Scientist: The target is ferredoxin from Kibdelosporangium philippinense, with the sequence MYWNPLPAIHELATGDCLKSDWPKRNWRNTPGPFYGAETDTCWTGRMSAPRHVMYDDDYGQEFIYRQPQNVEEVKQVLDAAWDDPWTGYAADGDNHWTPATVREWWADRRRLSEWATGLLSNWSISANEDEREAATGARDLLAYLDNGMAAYLRGYVFWLSEGREPVADDTLPEL

The starting minibinder is NPLSFLFRLAKTEEELERLEEELEEAIEHVKEIVERYPGAPEEPLEAARNAKDYESLREFMRLYRKWRKENSQ

Co-folded model of the target and the binder:
């Protein structure tokens, strides 16, 4: 069931580690409060948040493929954000996403899956240890796209539409 | 390659100038990364203090990453 991470983010975000903004976001970020933007992959984000952070192969940006769903996961994403020298993450995604733009992103998911499939193929056999480790994340991203991400996004659309967490009796919107 | 991927993204002189200003902020931020880990060995600590450009910032990040890997639980 969808869990609203904003109270945990507001309590736990210390210092100035979330300095980016919406126009700078990487297109690969899964909809939700967090997103990676103008970061520089120093291979640190996955050390803190391996189930949440992935790297692109265009310009070495970090992005969020799985949003945090409990307090411990929020801490992990915030640690990843802190370790980016550019402080190029943000957490204001809920101010920008709408049900319509979430559905548009989901409709375009083939672009993400094709990119991640290519990345997995290339990085699984890379001579670079950091790329081989990150191939594990590409595999997890693909698995999440096939199982779990749609359910998460339906909960997120409910949250954006209703301004509350769904309960067991609620009917979640279709994507 | 002496330039970061972020500088390769810059398509105009204005964007490049913005990124260079952000580099100055990043140089200050890496010193704060180190402050979260007061038990860090002297090598990454000294690299953070000496960061002054993109190359030395990346060297700090390399040393920091190595230490984190060796001390991961």
């Amino acid at each position: 069931m969808y869990w609203n991470p904003l109270p945990a983010i507001h309590e736990l975000a210390t210092g100035d580690c979330l300095k980016s903004d919406w126009p700078k976001r990487n297109w690969r970020n899964t909809p939700g409060p967090f997103y990676g933007a103008e970061t520089d992959t120093c291979w640190t984000g996955r050390m803190s948040a391996p189930r949440h952070v992935m790297y692109d192969d265009d310009y070495g940006q970090e992005f969020i493929y799985r949003q945090p769903q409990n307090v411990e996961e929020v801490k992990q994403v915030l640690d990843a954000a802190w370790d980016d020298p550019w402080t190029g993450y943000a957490a204001d995604g809920d101010n920008h996403w709408t049900p319509a733009t979430v559905r548009e992103w989901w409709a375009d998911r083939r672009r993400l899956s094709e990119w991640a499939t290519g990345l997995l193929s290339n990085w699984s056999i890379s001579a670079n240890e950091d790329e081989r480790e990150a191939a594990t994340g590409a595999r997890d991203l693909l698995a999440y796209l096939d199982n779990g991400m749609a359910a998460y996004l339906r909960g997120y659309v409910f949250w954006l539409s209703e301004g509350r967490e769904p309960v067991a009796d609620d009917t979640l919107p279709e994507l | 390659n002496p330039l970061s991927f972020l500088f390769r993204l810059a398509k105009t002189e204005e964007e490049l100038e913005r990124l260079e200003e952000e580099l100055e902020e990043a140089i200050e931020h890496v010193k704060e990364i180190v402050e979260r880990y007061p038990g860090a060995p002297e090598e990454p600590l000294e690299a953070a203090r000496n960061a002054k450009d993109y190359e030395s910032l990346r060297e700090f990040m390399r040393l920091y990453r190595k230490w984190r890997k060796e001390n991961s639980q």

Colleague: All structures and binding outcomes here come from computation, not experiment.

Scientist: What happens with glutamine in place of the binder's Leu3, glutamate in place of Phe5 and valine in place of Glu32?

Colleague: This candidate is predicted to boost binding and becomes the current lead. Val32 rests against target Trp82, which the glutamate only grazed, so added nonpolar contact may help. Glu5 keeps target Tyr59 but loses Gly60, while position 3 still has no stable contact. No single edit can take the credit.

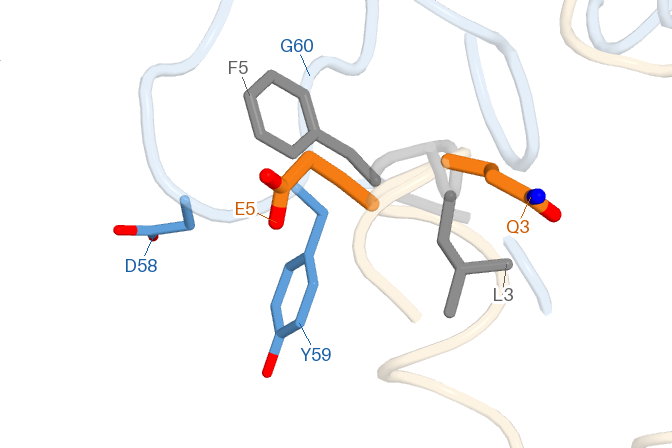
Glutamate in place of Phe5 and glutamine in place of Leu3 with target Asp58, Tyr59 and Gly60, showing old side chains gray, new ones orange and target residues blue. Throughout, dashed lines are the polar contacts of just the one model drawn; a bond that most other predictions lack is treated as absent in the text.

Scientist: And glutamine in place of Arg18, histidine in place of Leu19 and leucine in place of Arg68?

Colleague: They are computed to be unfavorable, so the lead stands. Salt bridges disappear between binder Arg18 and target Glu38, and between binder Arg68 and target Asp83. Leu68 still touches target Met47, but His19 loses the leucine's faint contacts. Removing positive charge probably costs something on this acidic surface.

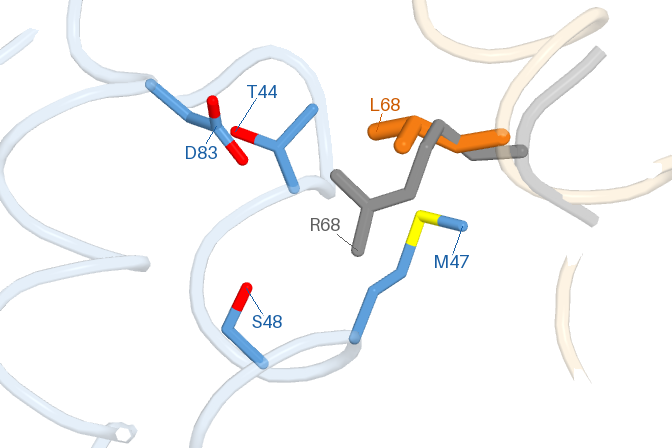
Leucine in place of Arg68, with target Thr44, Met47, Ser48 and Asp83.

Scientist: How about tyrosine in place of Leu9 and leucine in place of Met61?

Colleague: The pair is predicted to diminish binding and is dropped. Both keep their target partners, Tyr59 for position 9 and Cys42 and Pro85 for position 61. Binder Leu6 and Arg58 lose some contacts, but the cause remains unclear.

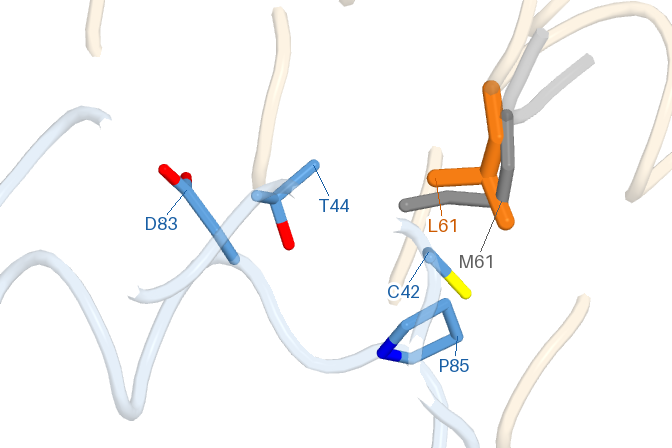
Leucine in place of Met61, with target Cys42, Thr44, Asp83 and Pro85.

Scientist: What about glutamine in place of Leu6 and isoleucine in place of Ala26?

Colleague: That is predicted to be very damaging, and neither is kept. Leu6 lay against target Glu38, Thr39, Gln61 and Trp86, whereas Gln6 holds none of them. Ile26 still meets target Pro85 and Trp86, but its bulk may shift the binder, which also loses its hold on target Tyr59.

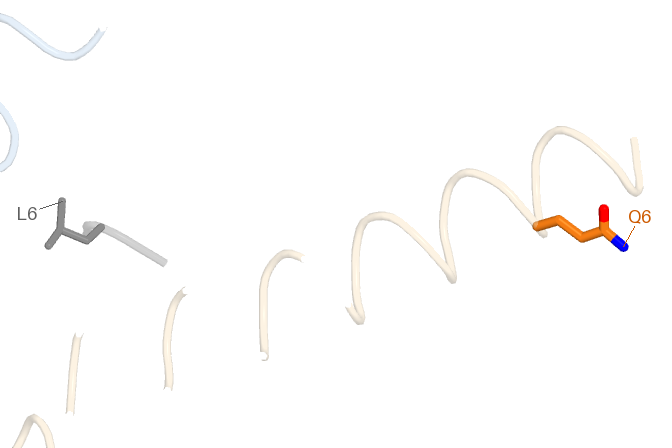
Glutamine in place of Leu6, with the old binder overlaid on the new pose and no target residue near enough to draw.

Scientist: Suppose we put asparagine in place of Leu57 and glutamate in place of Arg68?

Colleague: The candidate is computed to be strongly unfavorable and is set aside. Glu68 loses the salt bridge to target Asp83 and scarcely reaches Met47, plausibly repelled by nearby acids. Asn57 still touches target Pro85, though a polar amide is likely a poor partner for that nonpolar ring.

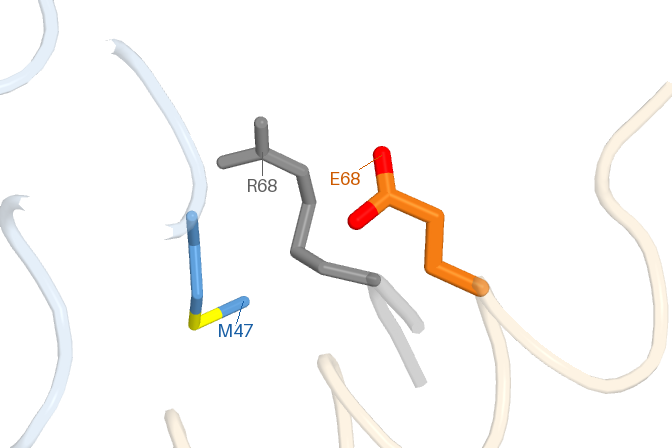
Glutamate in place of Arg68 with target Met47, the old binder overlaid on the new pose.

Scientist: And valine in place of Leu23, with leucine in place of Met61?

Colleague: These are predicted to diminish binding sharply, leaving the lead unchanged. Val23 still meets target Trp86, and Leu61 still meets Cys42 and Pro85, so their contacts explain little. Both candidates with Leu61 fare worse, hinting that flexible methionine fits better, though neither tests it alone.

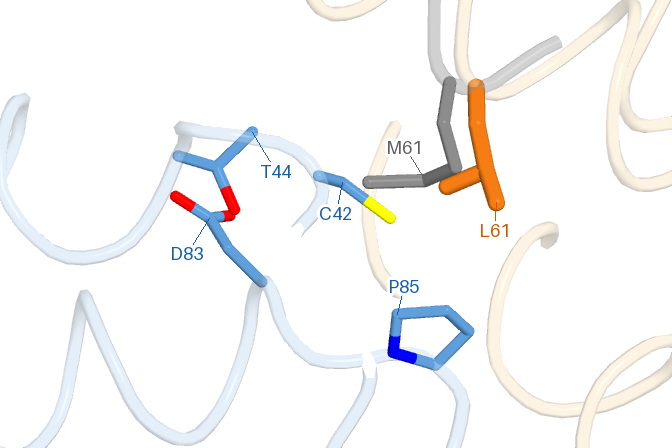
Leucine in place of Met61, alongside target Cys42, Thr44, Asp83 and Pro85.

Scientist: What comes of tryptophan in place of Leu9 and lysine in place of Arg36?

Colleague: They are predicted to be tolerated, with no real gain, so the lead stays. Trp9 adds contacts with target Glu38, Thr39 and Trp86 and a hydrogen bond to Tyr59's backbone. Lys36 keeps the salt bridge to target Asp79 but loses Asp83, and binder Leu6 sheds contacts. Gains and losses may cancel.

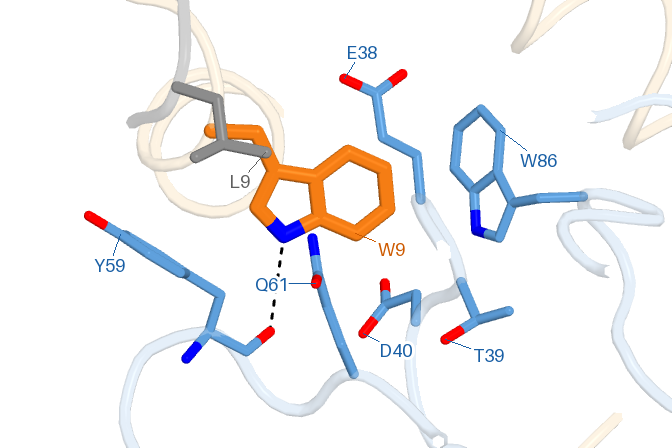
Tryptophan in place of Leu9, with target Glu38, Thr39, Asp40, Tyr59, Gln61 and Trp86.

Scientist: How do phenylalanine in place of Ala26 and arginine in place of Tyr54 fare?

Colleague: They are predicted to be severely damaging and are discarded. No reliable bound arrangement emerges, so the new contacts are unknown. Ala26 sat against target Pro85 and Trp86, where a ring may not fit, and Tyr54 hydrogen-bonded to target Asp40 while touching Trp86.

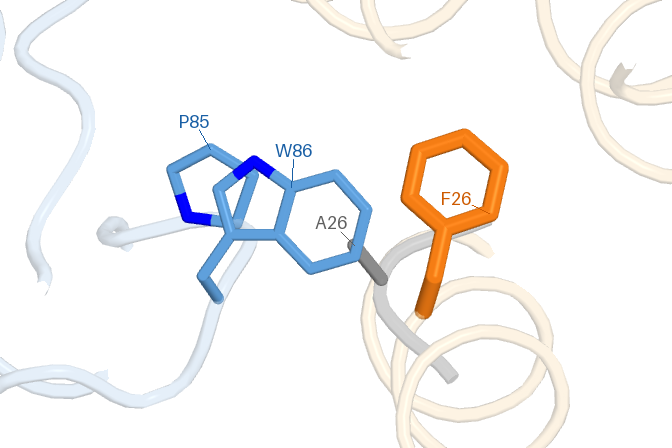
Phenylalanine in place of Ala26, with target Pro85 and Trp86.

Scientist: What about glycine in place of Asn1 and tyrosine in place of Pro2?

Colleague: This is computed to be favorable, and it becomes the current lead. Neither old residue had a lasting contact. Tyr2 now hydrogen-bonds to target Glu38 and lies against Asp40, Tyr59 and Gln61, while its backbone bonds to Asp40 and to Tyr59's backbone. Unlike proline, it has a backbone NH to donate. Gly1 only brushes the target. Binder Gln3 also engages target Asp40 and Trp86, and this new anchor apparently outweighs contacts lost by binder Leu6.

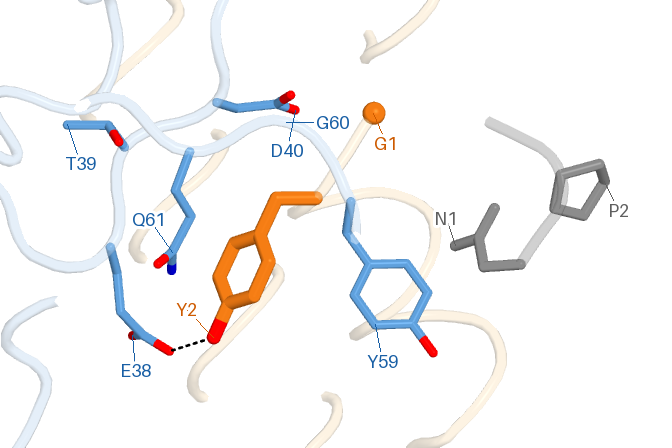
Tyrosine in place of Pro2 and glycine in place of Asn1 with target Glu38, Asp40, Tyr59 and Gln61, the old binder overlaid on the new pose.

Scientist: And tryptophan in place of Leu23, isoleucine in place of His29 and asparagine in place of Arg68?

Colleague: The set is computed to be highly unfavorable and is not kept. Its placement on the target is too uncertain to read. Isoleucine cannot reproduce His29's hydrogen bond to the backbone of target Trp82, asparagine cannot form Arg68's salt bridge to target Asp83, and tryptophan might crowd target Trp86. Any could contribute.

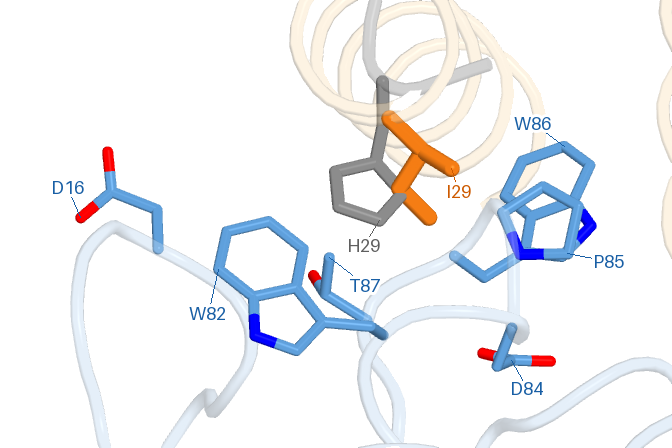
Isoleucine in place of His29 with target Trp82, Pro85 and Thr87, the variant overlaid on the earlier design's pose.

Scientist: What follows from histidine in place of Tyr54 and arginine in place of Lys69?

Colleague: Binding is predicted to diminish, so the lead holds. Arg69 preserves the salt bridge to target Asp130. The shorter His54 still touches target Trp86 but loses the hydrogen bond to Asp40, and binder Arg58 loses its salt bridge there too. That loosening around Asp40 is the likelier cause.

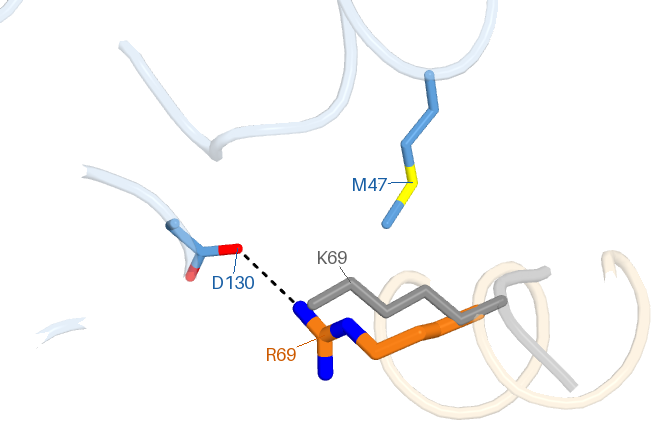
Arginine in place of Lys69, with target Met47 and Asp130.

Scientist: How about alanine in place of Val30, isoleucine in place of Leu57 and glutamine in place of Arg65?

Colleague: The predicted effect is about neutral, and they are not carried forward. Ala30 loses target Pro85, while Ile57 keeps it and adds Trp86. Gln65 trades the salt bridge to target Asp130 for a hydrogen bond, and bonds to the backbone of Trp43 instead of Cys42. Those replacements may make up for the losses.

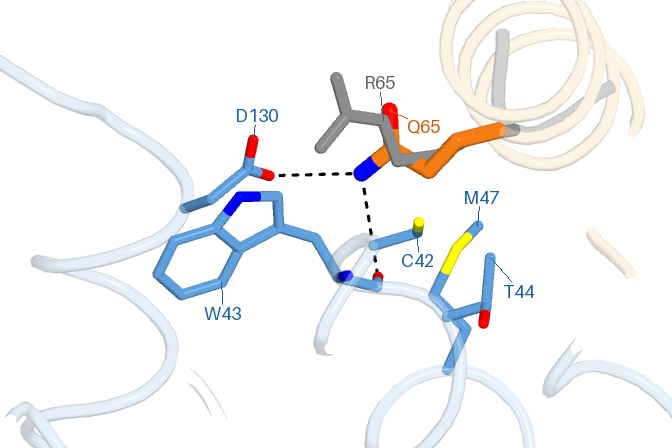
Glutamine in place of Arg65, with target Cys42, Trp43, Thr44, Met47 and Asp130.

Scientist: And alanine in place of Glu35, with arginine in place of Tyr37?

Colleague: This candidate is predicted to be advantageous and takes over as the current lead. Tyr37, in a binder loop, had no stable contact, whereas Arg37 forms salt bridges with target Asp79 and Asp83. These probably drive the gain. Position 35 stays clear of the target, though removing its negative charge could also help.

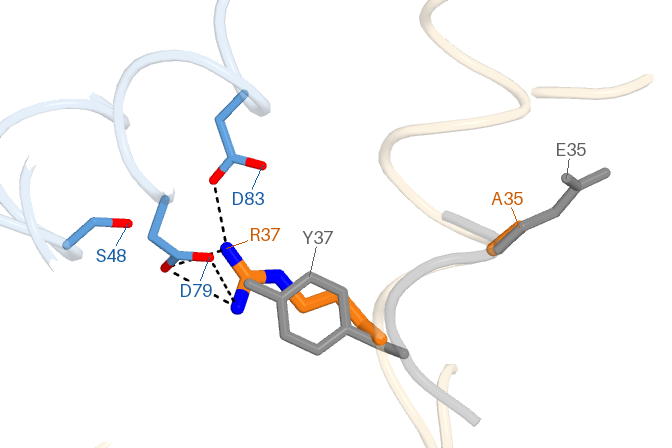
Arginine in place of Tyr37 and alanine in place of Glu35, with target Ser48, Asp79 and Asp83.

Scientist: What about lysine in place of Glu22 and valine in place of Arg58?

Colleague: Together they are computed to be unfavorable, and both are dropped. Lys22 removes a like-charge pairing with target Glu38 and hydrogen-bonds to the backbone of Trp86. But Val58 forfeits the arginine's hold on the target: a salt bridge to Asp40, a hydrogen bond to Thr41's backbone and contact with Cys42. That loss seems to dominate.

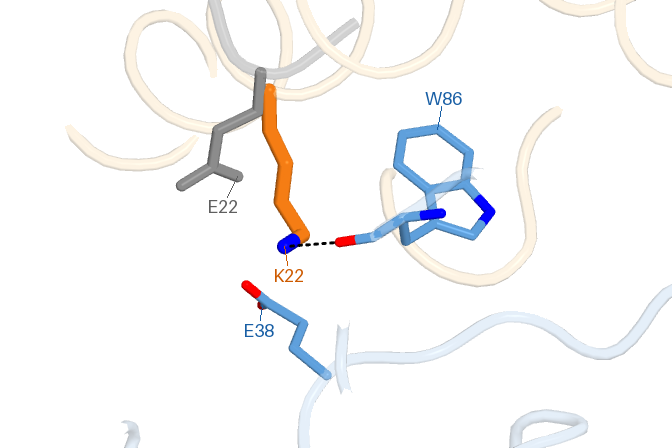
Lysine in place of Glu22, with target Glu38 and Trp86.

Scientist: And tyrosine in place of Leu57, with phenylalanine in place of Arg58?

Colleague: They are predicted to diminish binding greatly, so the lead remains. Tyr57 keeps target Pro85 and Trp86 and adds hydrogen bonds to Asp40 and Trp86, but Phe58 only skims Asp40. Again, losing the arginine's interactions plausibly outweighs the new bonds.

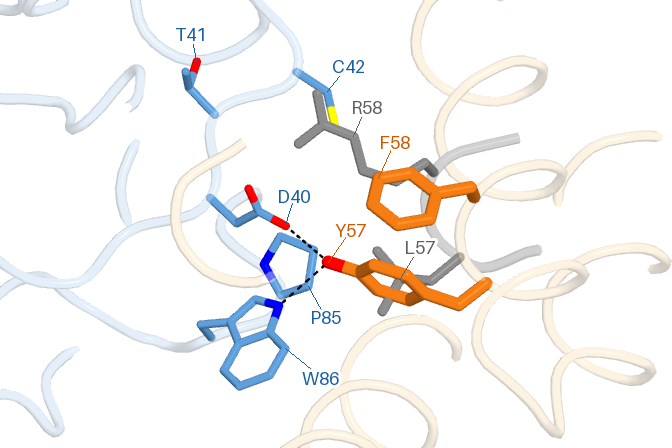
Tyrosine in place of Leu57 and phenylalanine in place of Arg58, with target Asp40, Thr41, Cys42, Pro85 and Trp86.

Scientist: Which design comes out best overall?

Colleague: The one carrying Gly1, Tyr2, Gln3, Glu5, Val32, Ala35 and Arg37. It is predicted to bind far better than the start, with a confidently modelled interface.

Its sequence is GYQSELFRLAKTEEELERLEEELEEAIEHVKVIVARRPGAPEEPLEAARNAKDYESLREFMRLYRKWRKENSQ

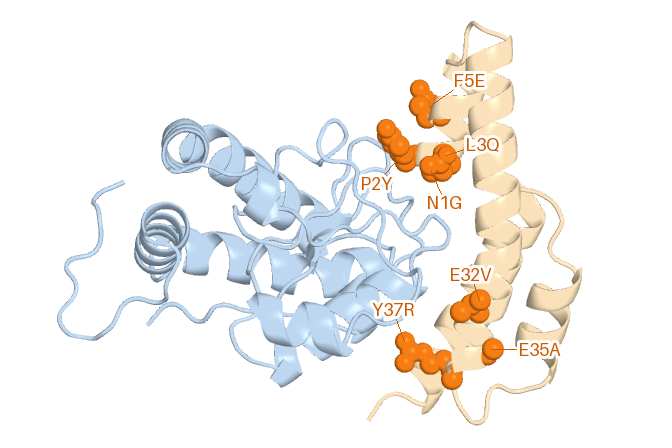
The final complex, with the target pale blue, the binder pale orange and side chains that differ from the start as orange spheres.

Scientist: So what does this target want from a binder?

Colleague: The predictions favor a nonpolar center bordered by positive charge, though edits came in groups, so individual roles are inferred. Target Trp82, Pro85 and Trp86 suit binder Leu23, a small Ala26, His29 with its hydrogen bond, Val32, leucine or isoleucine at 57, and Met61. Binder Tyr2 and Tyr54 add aromatic contact and hydrogen bonds around target Glu38 and Asp40. Binder Arg58 pairs with target Asp40, and basic residues at 36, 37, 68 and 69 meet target Asp79, Asp83 and Asp130. The predictions argue against bulk at binder position 26, leucine at 61, asparagine at 57, and giving up Tyr54, Arg58 or Arg68.